Q: The target is a tetratricopeptide repeat-containing protein from Thiohalomonas denitrificans.

Target sequence: MIKPVRRAVFFGLILASLVSGCAMQPPTPATTPQNPAVAELLAAASAETSAGRFPQAIAVLERALRIEPRNPLLWQELARVYLQRGDYRQAEQMAARSNSWVGSNRSLLAENWRIIGAAREQRGDPTGARAAFERAAQLEHL

Starting nanobody sequence: QVQLQESGGGLVQPGGSLRLSCAASGTITRLGSMGWYRQAPGKERELVASIYLDGSTSYAESVEGRFTISRDNVKNTLYLQMNSLKPEDTAMYYCRDWVGFSWGQGTQVTVSS

Backbone model:
Amino acid sequence: MIKPVRRAVFFGLILASLVSGCAMQPPTPATTPQNPAVAELLAAASAETSAGRFPQAIAVLERALRIEPRNPLLWQELARVYLQRGDYRQAEQMAARSNSWVGSNRSLLAENWRIIGAAREQRGDPTGARAAFERAAQLEHL
Amino acid sequence: QVQLQESGGGLVQPGGSLRLSCAASGTITRLGSMGWYRQAPGKERELVASIYLDGSTSYAESVEGRFTISRDNVKNTLYLQMNSLKPEDTAMYYCRDWVGFSWGQGTQVTVSS
């Protein structure tokens, strides 16, 4: 449950909410990293990903994951890097790993299912892709 | 590295029609499934229509029968035909591709007498 969605920084970041108030429209957010240094690394990785500098993005995310290995946003951003690089099996695996740490954050779950759907679609699994996209839509009220 | 630009929004009377366009540019080697989202003032951004690589579509209940999503793969352009517009459709409309996860800047639709 996350508002507002006009924060461009948050589209690569959508960061952390962890208790007490997350289950409605929308909570939220952006799951926030517990460590400010990890938040900065995540933002840097998102910028590198958007610029197409995938080795740099991965290196930054690996640093962040050594600090917070159970942060679902780091795994999700890593999944986006692999997806854009065309490593679809890895993308799916990283998004699934992110799901294992997300808890009940519907926005993050929906994003991970869209990454999984995109990966399956690009690998030529349209049935599995549709199932994943439909899960994402249910999480976001389609 | 896909960049998306929405256009076609505007002010329209209830019952009117608009056609939104979303032009994709940049490195466009792998566009996937795509969606149109909207965000009304004070509300969350919501997915209203999807088009998948196999050409099938899905719609939010609030727009089904009135909105039609379509795609021109030659022009790399996504469309949203919006008919029978209601004041409740007033929102900023965004397109998004689901491979690069890009957002456009949006185009405003205002339905008002």
């Amino acid at each position: 449950m996350i508002k507002p969605v006009r924060r461009a920084v948050f589209f690569g970041l959508i960061l952390a909410s962890l208790v007490s108030g997350c289950a409605m429209q929308p909570p939220t957010p952006a799951t926030t990293p517990q460590n400010p240094a990890v938040a900065e690394l995540l933002a840097a990785a998102s910028a590198e990903t958007s610029a197409g500098r995938f080795p740099q993005a991965i290196a930054v995310l690996e640093r962040a994951l050594r600090i917070e290995p159970r942060n679902p946003l780091l795994w999700q951003e890593l999944a986006r890097v692999y997806l854009q690089r065309g490593d679809y099996r890895q993308a799916e695996q990283m998004a699934a790993r992110s799901n294992s740490w997300v808890g009940s954050n519907r926005s993050l779950l929906a994003e991970n299912w869209r990454i999984i759907g995109a990966a399956r679609e690009q690998r030529g699994d349209p049935t599995g892709a549709r199932a994943a996209f439909e899960r994402a839509a249910q999480l976001e009220h389609l | 590295q896909v960049q998306l630009q929405e256009s076609g929004g505007g002010l329209v009377q209830p019952g009117g029609s608009l056609r939104l366009s979303c032009a994709a540019s940049g490195t466009i080697t792998r566009l996937g499934s795509m969606g149109w989202y909207r965000q009304a003032p004070g509300k969350e951004r919501e997915l209203v229509a999807s088009i998948y690589l196999d050409g099938s579509t899905s719609y939010a209940e609030s727009v089904e029968g009135r909105f039609t999503i379509s795609r021109d793969n030659v022009k790399n352009t996504l469309y949203l035909q919006m008919n029978s517009l209601k004041p409740e459709d007033t929102a900023m409309y965004y397109c998004r591709d689901w491979v690069g996860f890009s957002w456009g800047q949006g185009t405003q639709v205002t339905v008002s007498s």

A: Every structure and binding outcome here is predicted from modeled complexes, not measured.

Q: If S33->T + Y52->H is made in the nanobody, would you call the result a stronger or weaker binder?

A: Weaker, by prediction. S33 hydrogen-bonds to the target's E121 through both backbone and side chain, and rests against its F133. T33 keeps only the side-chain bond. H52 still meets F133 but loses the tyrosine's contact with target R130, and as the binder shifts, its S56 stops bonding to R130. The starting sequence remains the current lead.

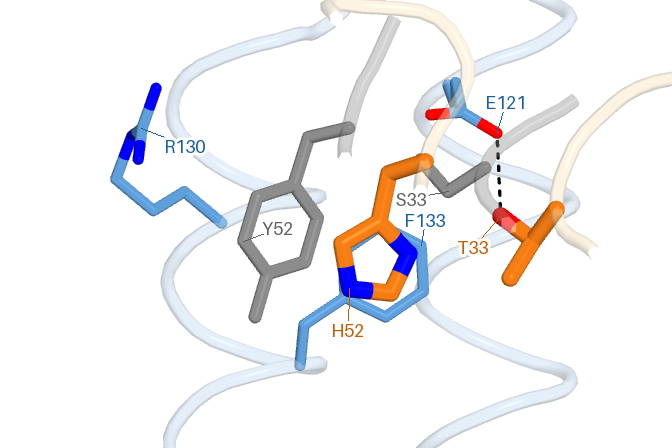
S33->T + Y52->H near target E121, R130 and F133, with old side chains gray, new ones orange and target residues blue. Each close-up shows one of several predicted models, with close polar atoms joined by dashes; only those that persist from model to model count as bonds in the text.

Q: Does T29->F + W98->M undermine what the current lead does well?

A: Yes, it undermines predicted binding. F29 only grazes target Q84, while M98 keeps the tryptophan's partners, target R114 and F133. The binder moves, its V99 trading target Q122 for L83 and its G100 losing a backbone hydrogen bond to Q84. Neither mutation can be blamed alone.

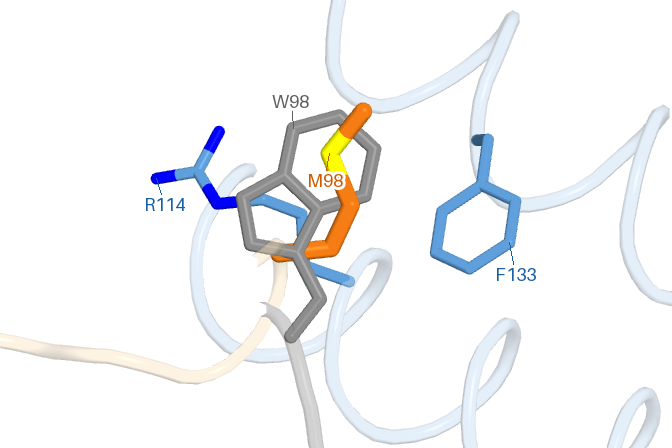
W98->M beside target R114 and F133.

Q: Does L53->Y + R96->W tend to improve or spoil binding?

A: It is predicted to spoil it badly. L53 makes a backbone hydrogen bond to target E121, and R96 a salt bridge to target E111. Two bulky aromatics may be hard to accommodate, but the mutant cannot be placed reliably, so its contacts are unknown.

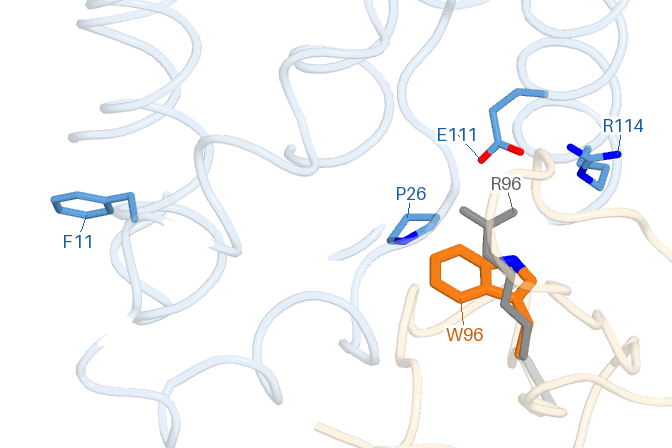
R96->W with target F11, P26, E111 and R114.

Q: Does the R30->K + Y59->W mutant bind less well than the current lead?

A: No, about as well in the model, and the lead is unchanged. Position 30 only skims the target either way. W59 settles against target K3 and the binder's Q1 bonds to the backbone of target S50, but its Y52 and S56 let go of target R130. The gains and losses may cancel.

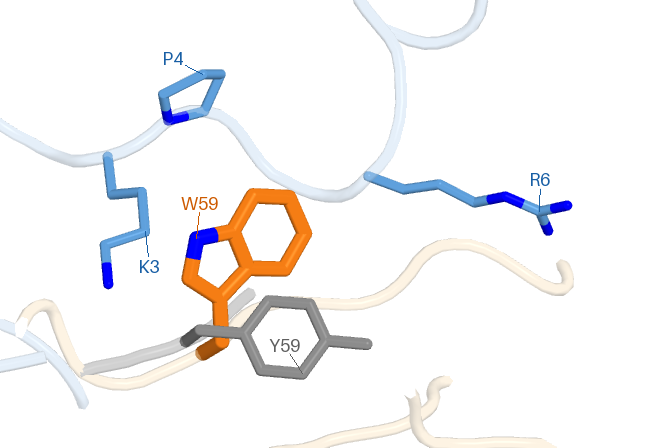
Y59->W near target K3, P4 and R6.

Q: Would S56->Q + G100->T make a stronger or weaker binder?

A: Stronger, as predicted, and it becomes the current lead. Q56 lies against target R130, where serine made a hydrogen bond, and the binder's L47 gains contact with target A137. Yet backbone hydrogen bonds disappear, from position 100 to target Q84 and from the binder's L53 to target E121. Added packing may compensate, though the contacts don't clearly explain the gain.

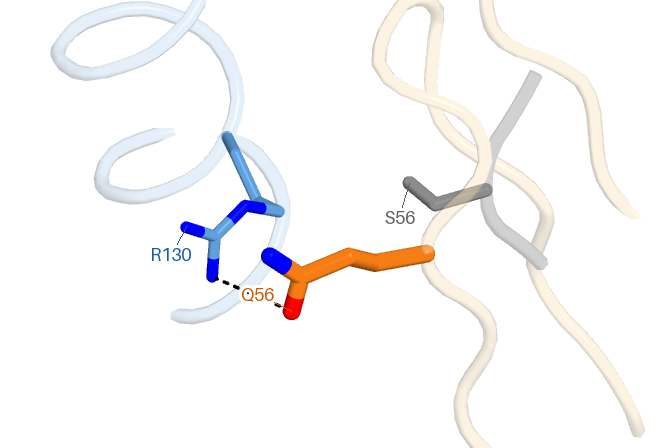
S56->Q beside target R130.

Q: Does D54->V + R96->D undermine the current lead?

A: Yes, predicted binding falls. Salt bridges vanish between D54 and target R130 and between R96 and target E111. V54 merely brushes target P126, and D96 finds no steady partner, although an acid might seem suited to the target's nearby R80 and R114. The binder's F101 also slides from E111 and R114 toward R80.

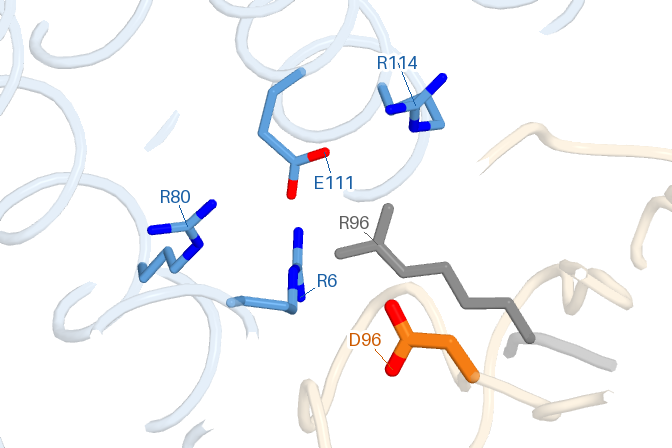
R96->D with target R6, R80, E111 and R114.

Q: Is G32->N + S33->K likely to improve or spoil binding?

A: It is expected to spoil it severely, and no trustworthy complex emerges. Lysine might look like a match for target E121, but the small S33 already bonds to that glutamate while fitting against target F133. Larger residues here and in place of G32 plausibly disrupt that close fit.

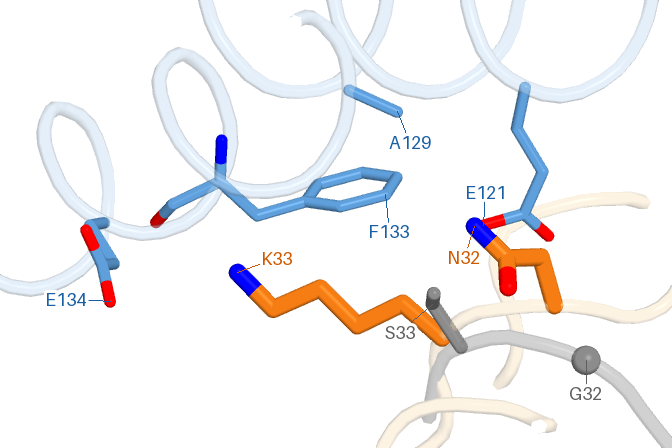
G32->N + S33->K laid onto the earlier design's pose, with target E121, A129, F133 and E134.

Q: Does the Y52->E + Q56->D mutant bind less well than the current lead?

A: No, about as well by prediction, so the lead stays. Both acids form salt bridges with target R130, replacing packing contacts. E52 still touches target F133, but loses target E134 and sits near the negative charge of target E121. That repulsion may offset the new attraction.

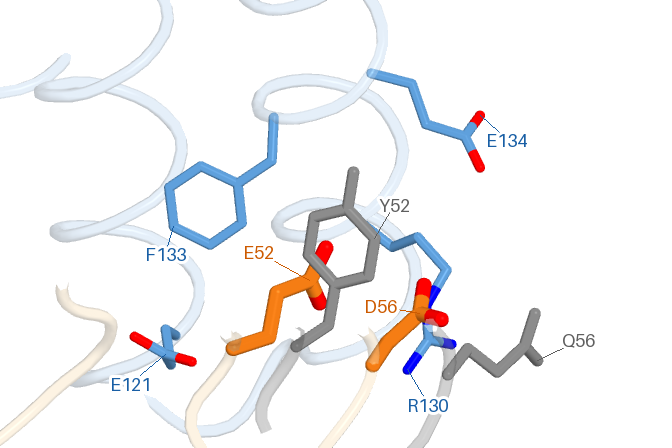
Y52->E + Q56->D among target E121, R130, F133 and E134.

Q: With R96->L + V99->P, would you call the binder stronger or weaker?

A: Weaker, in the model. P99 keeps the valine's contact with target Q122 and adds E121, but L96 gives up the salt bridge to target E111 without finding another partner. The binder shifts and its F101 leaves target E111 and R114, which may outweigh what proline adds.

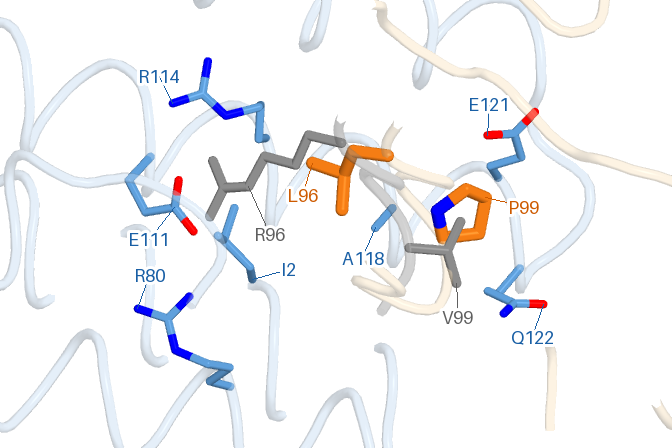
R96->L + V99->P with target residues including E111, R114, E121 and Q122.

Q: Does D54->A + R96->S undermine what the current lead does well?

A: Yes, the prediction is far worse, with no dependable binding arrangement. The original residues form salt bridges with target R130 and E111, which small neutral side chains cannot do. Losing them is a plausible cause, but this pair cannot show which matters more.

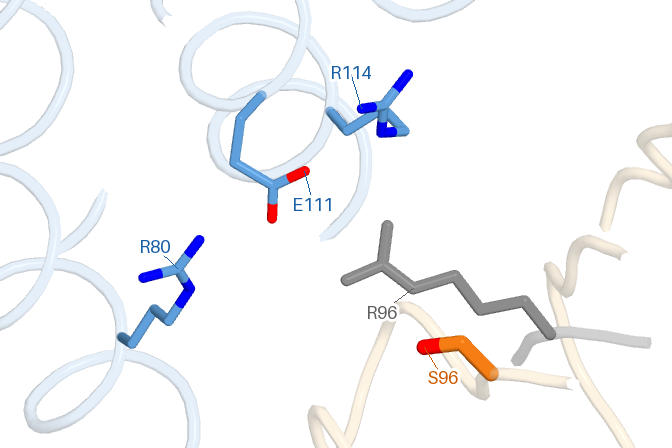
R96->S near target R80, E111 and R114.

Q: Does S33->T + V99->R tend to improve or spoil binding?

A: It spoils predicted binding by a wide margin. T33 retains the side-chain bond to target E121 and the contact with target F133, but again lacks the backbone bond. V99 sits against target Q122, whereas R99 only skims it and the target's L83 and A118. A long, charged side chain may suit that partly nonpolar patch poorly.

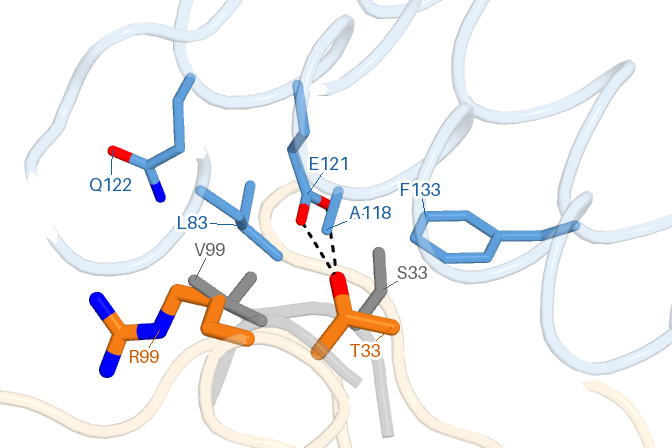
S33->T + V99->R with target L83, A118, E121, Q122 and F133.

Q: Does the L53->V + R96->A mutant bind less well than the current lead?

A: No, it is predicted to bind better, and takes over as lead. The binder shifts, and V53 contacts target P126 as well as E121. A96 has no steady contact, so it loses the bridge to target E111 but also removes a positive charge near target R80 and R114. That bridge is evidently dispensable here. Charge relief alone is an unlikely explanation, since the other mutants replacing R96 fare worse.

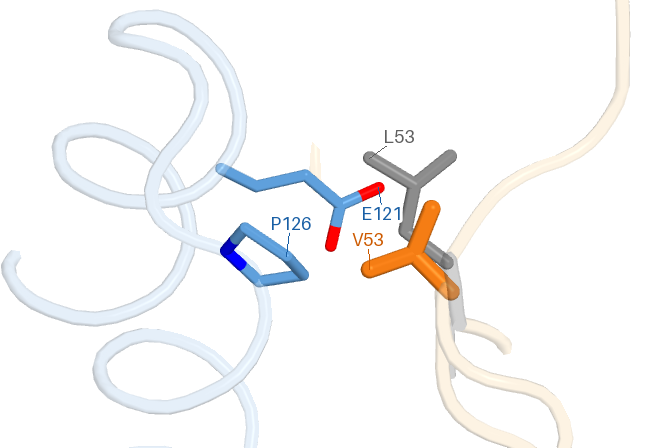
L53->V beside target E121 and P126.

Q: If V53->G + W98->Y is made, is the result stronger or weaker?

A: Stronger by prediction, making it the current lead. G53 hardly reaches the target, and Y98 keeps target F133 while releasing R114. As the binder resettles, its D54 gains target P126 and its F101 gains target A118, though its L47 leaves target A137. The smaller side chains may let their neighbors seat better.

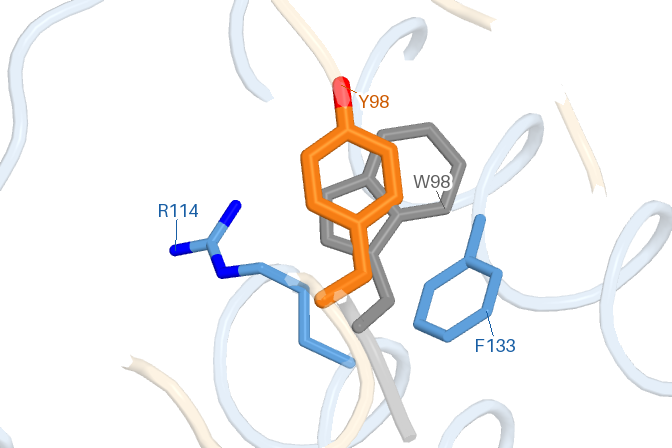
W98->Y beside target R114 and F133.

Q: Does A96->R + Y98->L undermine the current lead?

A: No, it keeps pace in the predictions, without replacing it. The restored arginine lies near the like-charged target R114 and does not recover its salt bridge. L98 still contacts target F133, suggesting that an aromatic ring is not essential at this binder position.

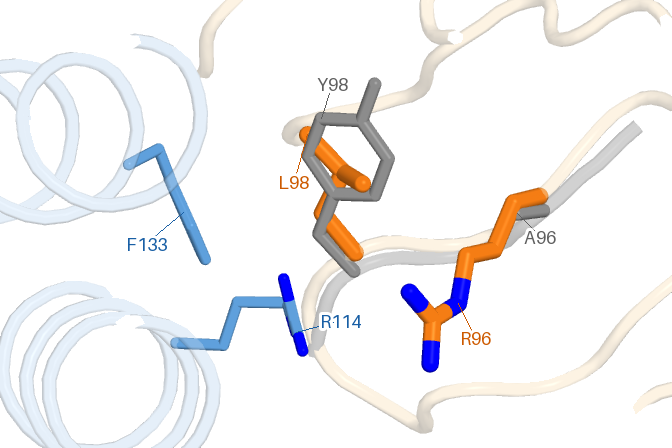
A96->R + Y98->L with target R114 and F133.

Q: Would you expect S33->N + D54->Y to improve or spoil binding?

A: To spoil it greatly, and the model finds no convincing placement. The mutations replace both the serine that bonds to target E121 and the aspartate that pairs with target R130 beside P126. Tyrosine brings bulk without the charge, and asparagine may not reproduce serine's bonding geometry.

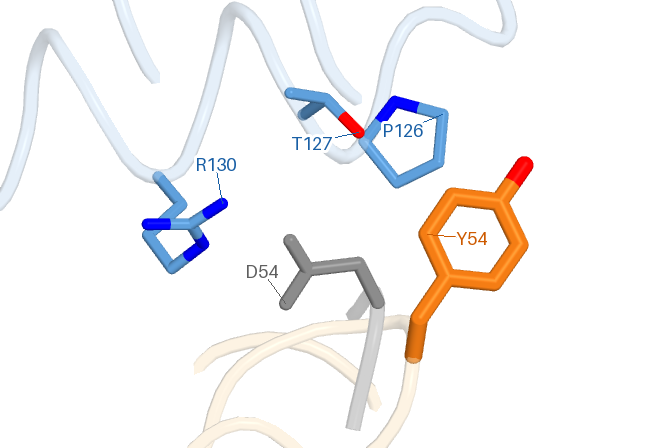
D54->Y laid onto the earlier design's pose, with target P126, T127 and R130.

Q: Does the G53->L + F101->G mutant bind less well than the current lead?

A: Yes, far less well by prediction, and it docks differently. L53 regains a backbone bond to target E121. However, the F101 ring covers target L83, R114, I115 and A118, while G101 only grazes target R80. Since earlier leads carry leucine at 53, losing the ring is the likelier cause.

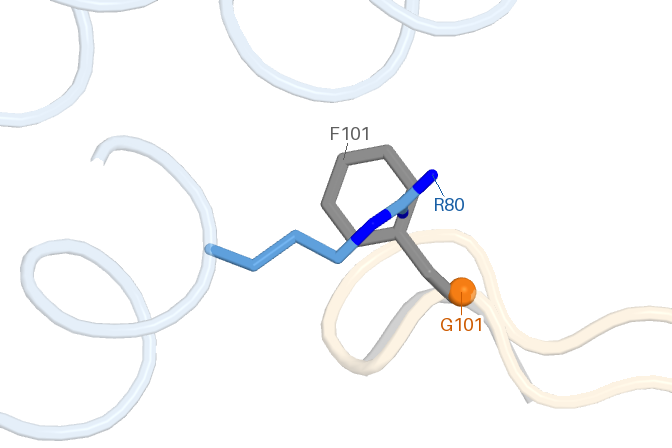
F101->G near target R80, with the old binder laid onto the new pose.

Q: Would Y52->I + D54->Q give a stronger or weaker binder?

A: Much weaker, as modeled, with a different binding orientation. I52 keeps target F133 but loses R130 and E134. Neutral Q54 has no steady contact, giving up target P126 and the R130 salt bridge. Releasing R130 from both positions may unseat this loop.

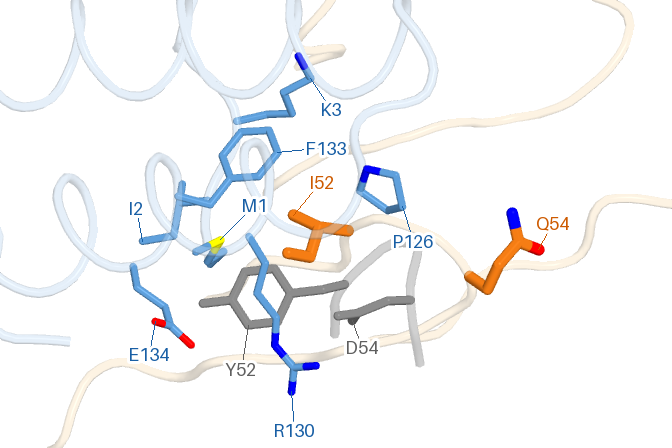
Y52->I + D54->Q with target residues including P126, R130, F133 and E134.

Q: Which design comes out best overall?

A: The one carrying L53->G + S56->Q + R96->A + W98->Y + G100->T. It is predicted to bind far better than the start, with a confidently modeled interface.

Its sequence: QVQLQESGGGLVQPGGSLRLSCAASGTITRLGSMGWYRQAPGKERELVASIYGDGQTSYAESVEGRFTISRDNVKNTLYLQMNSLKPEDTAMYYCADYVTFSWGQGTQVTVSS

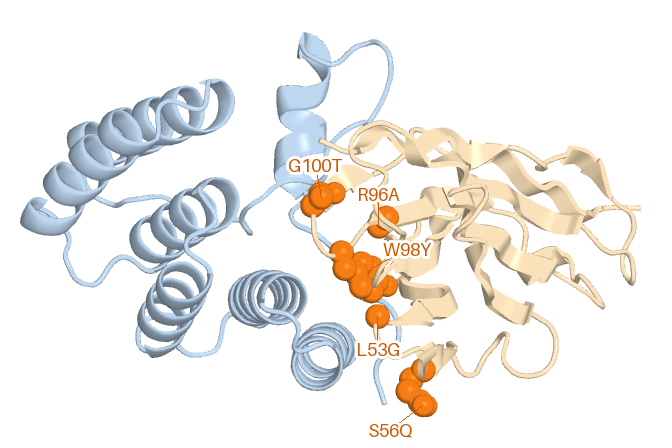
The whole final complex, with the target pale blue, the binder pale orange and side chains that differ from the start as orange spheres.

Q: What does this target want from a binder?

A: The predictions favor a small serine at binder position 33, bonding to target E121 through backbone and side chain, and an aspartate at 54 to pair with target R130. Every mutant altering either fares worse. They also favor a large hydrophobic ring at 101, spanning target L83, R114, I115 and A118.

Around these, the binder's Y52 and Q56 flank target R130, Y52 and Y98 meet target F133, and V99 rests against target E121 and Q122. There is some latitude: acids at 52 and 56 together are tolerated, as is leucine at 98 alongside arginine at 96. The best design has small residues at 53 and 96.

The predictions argue against enlarging S33, neutralizing D54, stripping away F101 or putting arginine at 99, and extra salt bridges bring no automatic gain. Because the mutations come in pairs, each single-position preference remains an inference.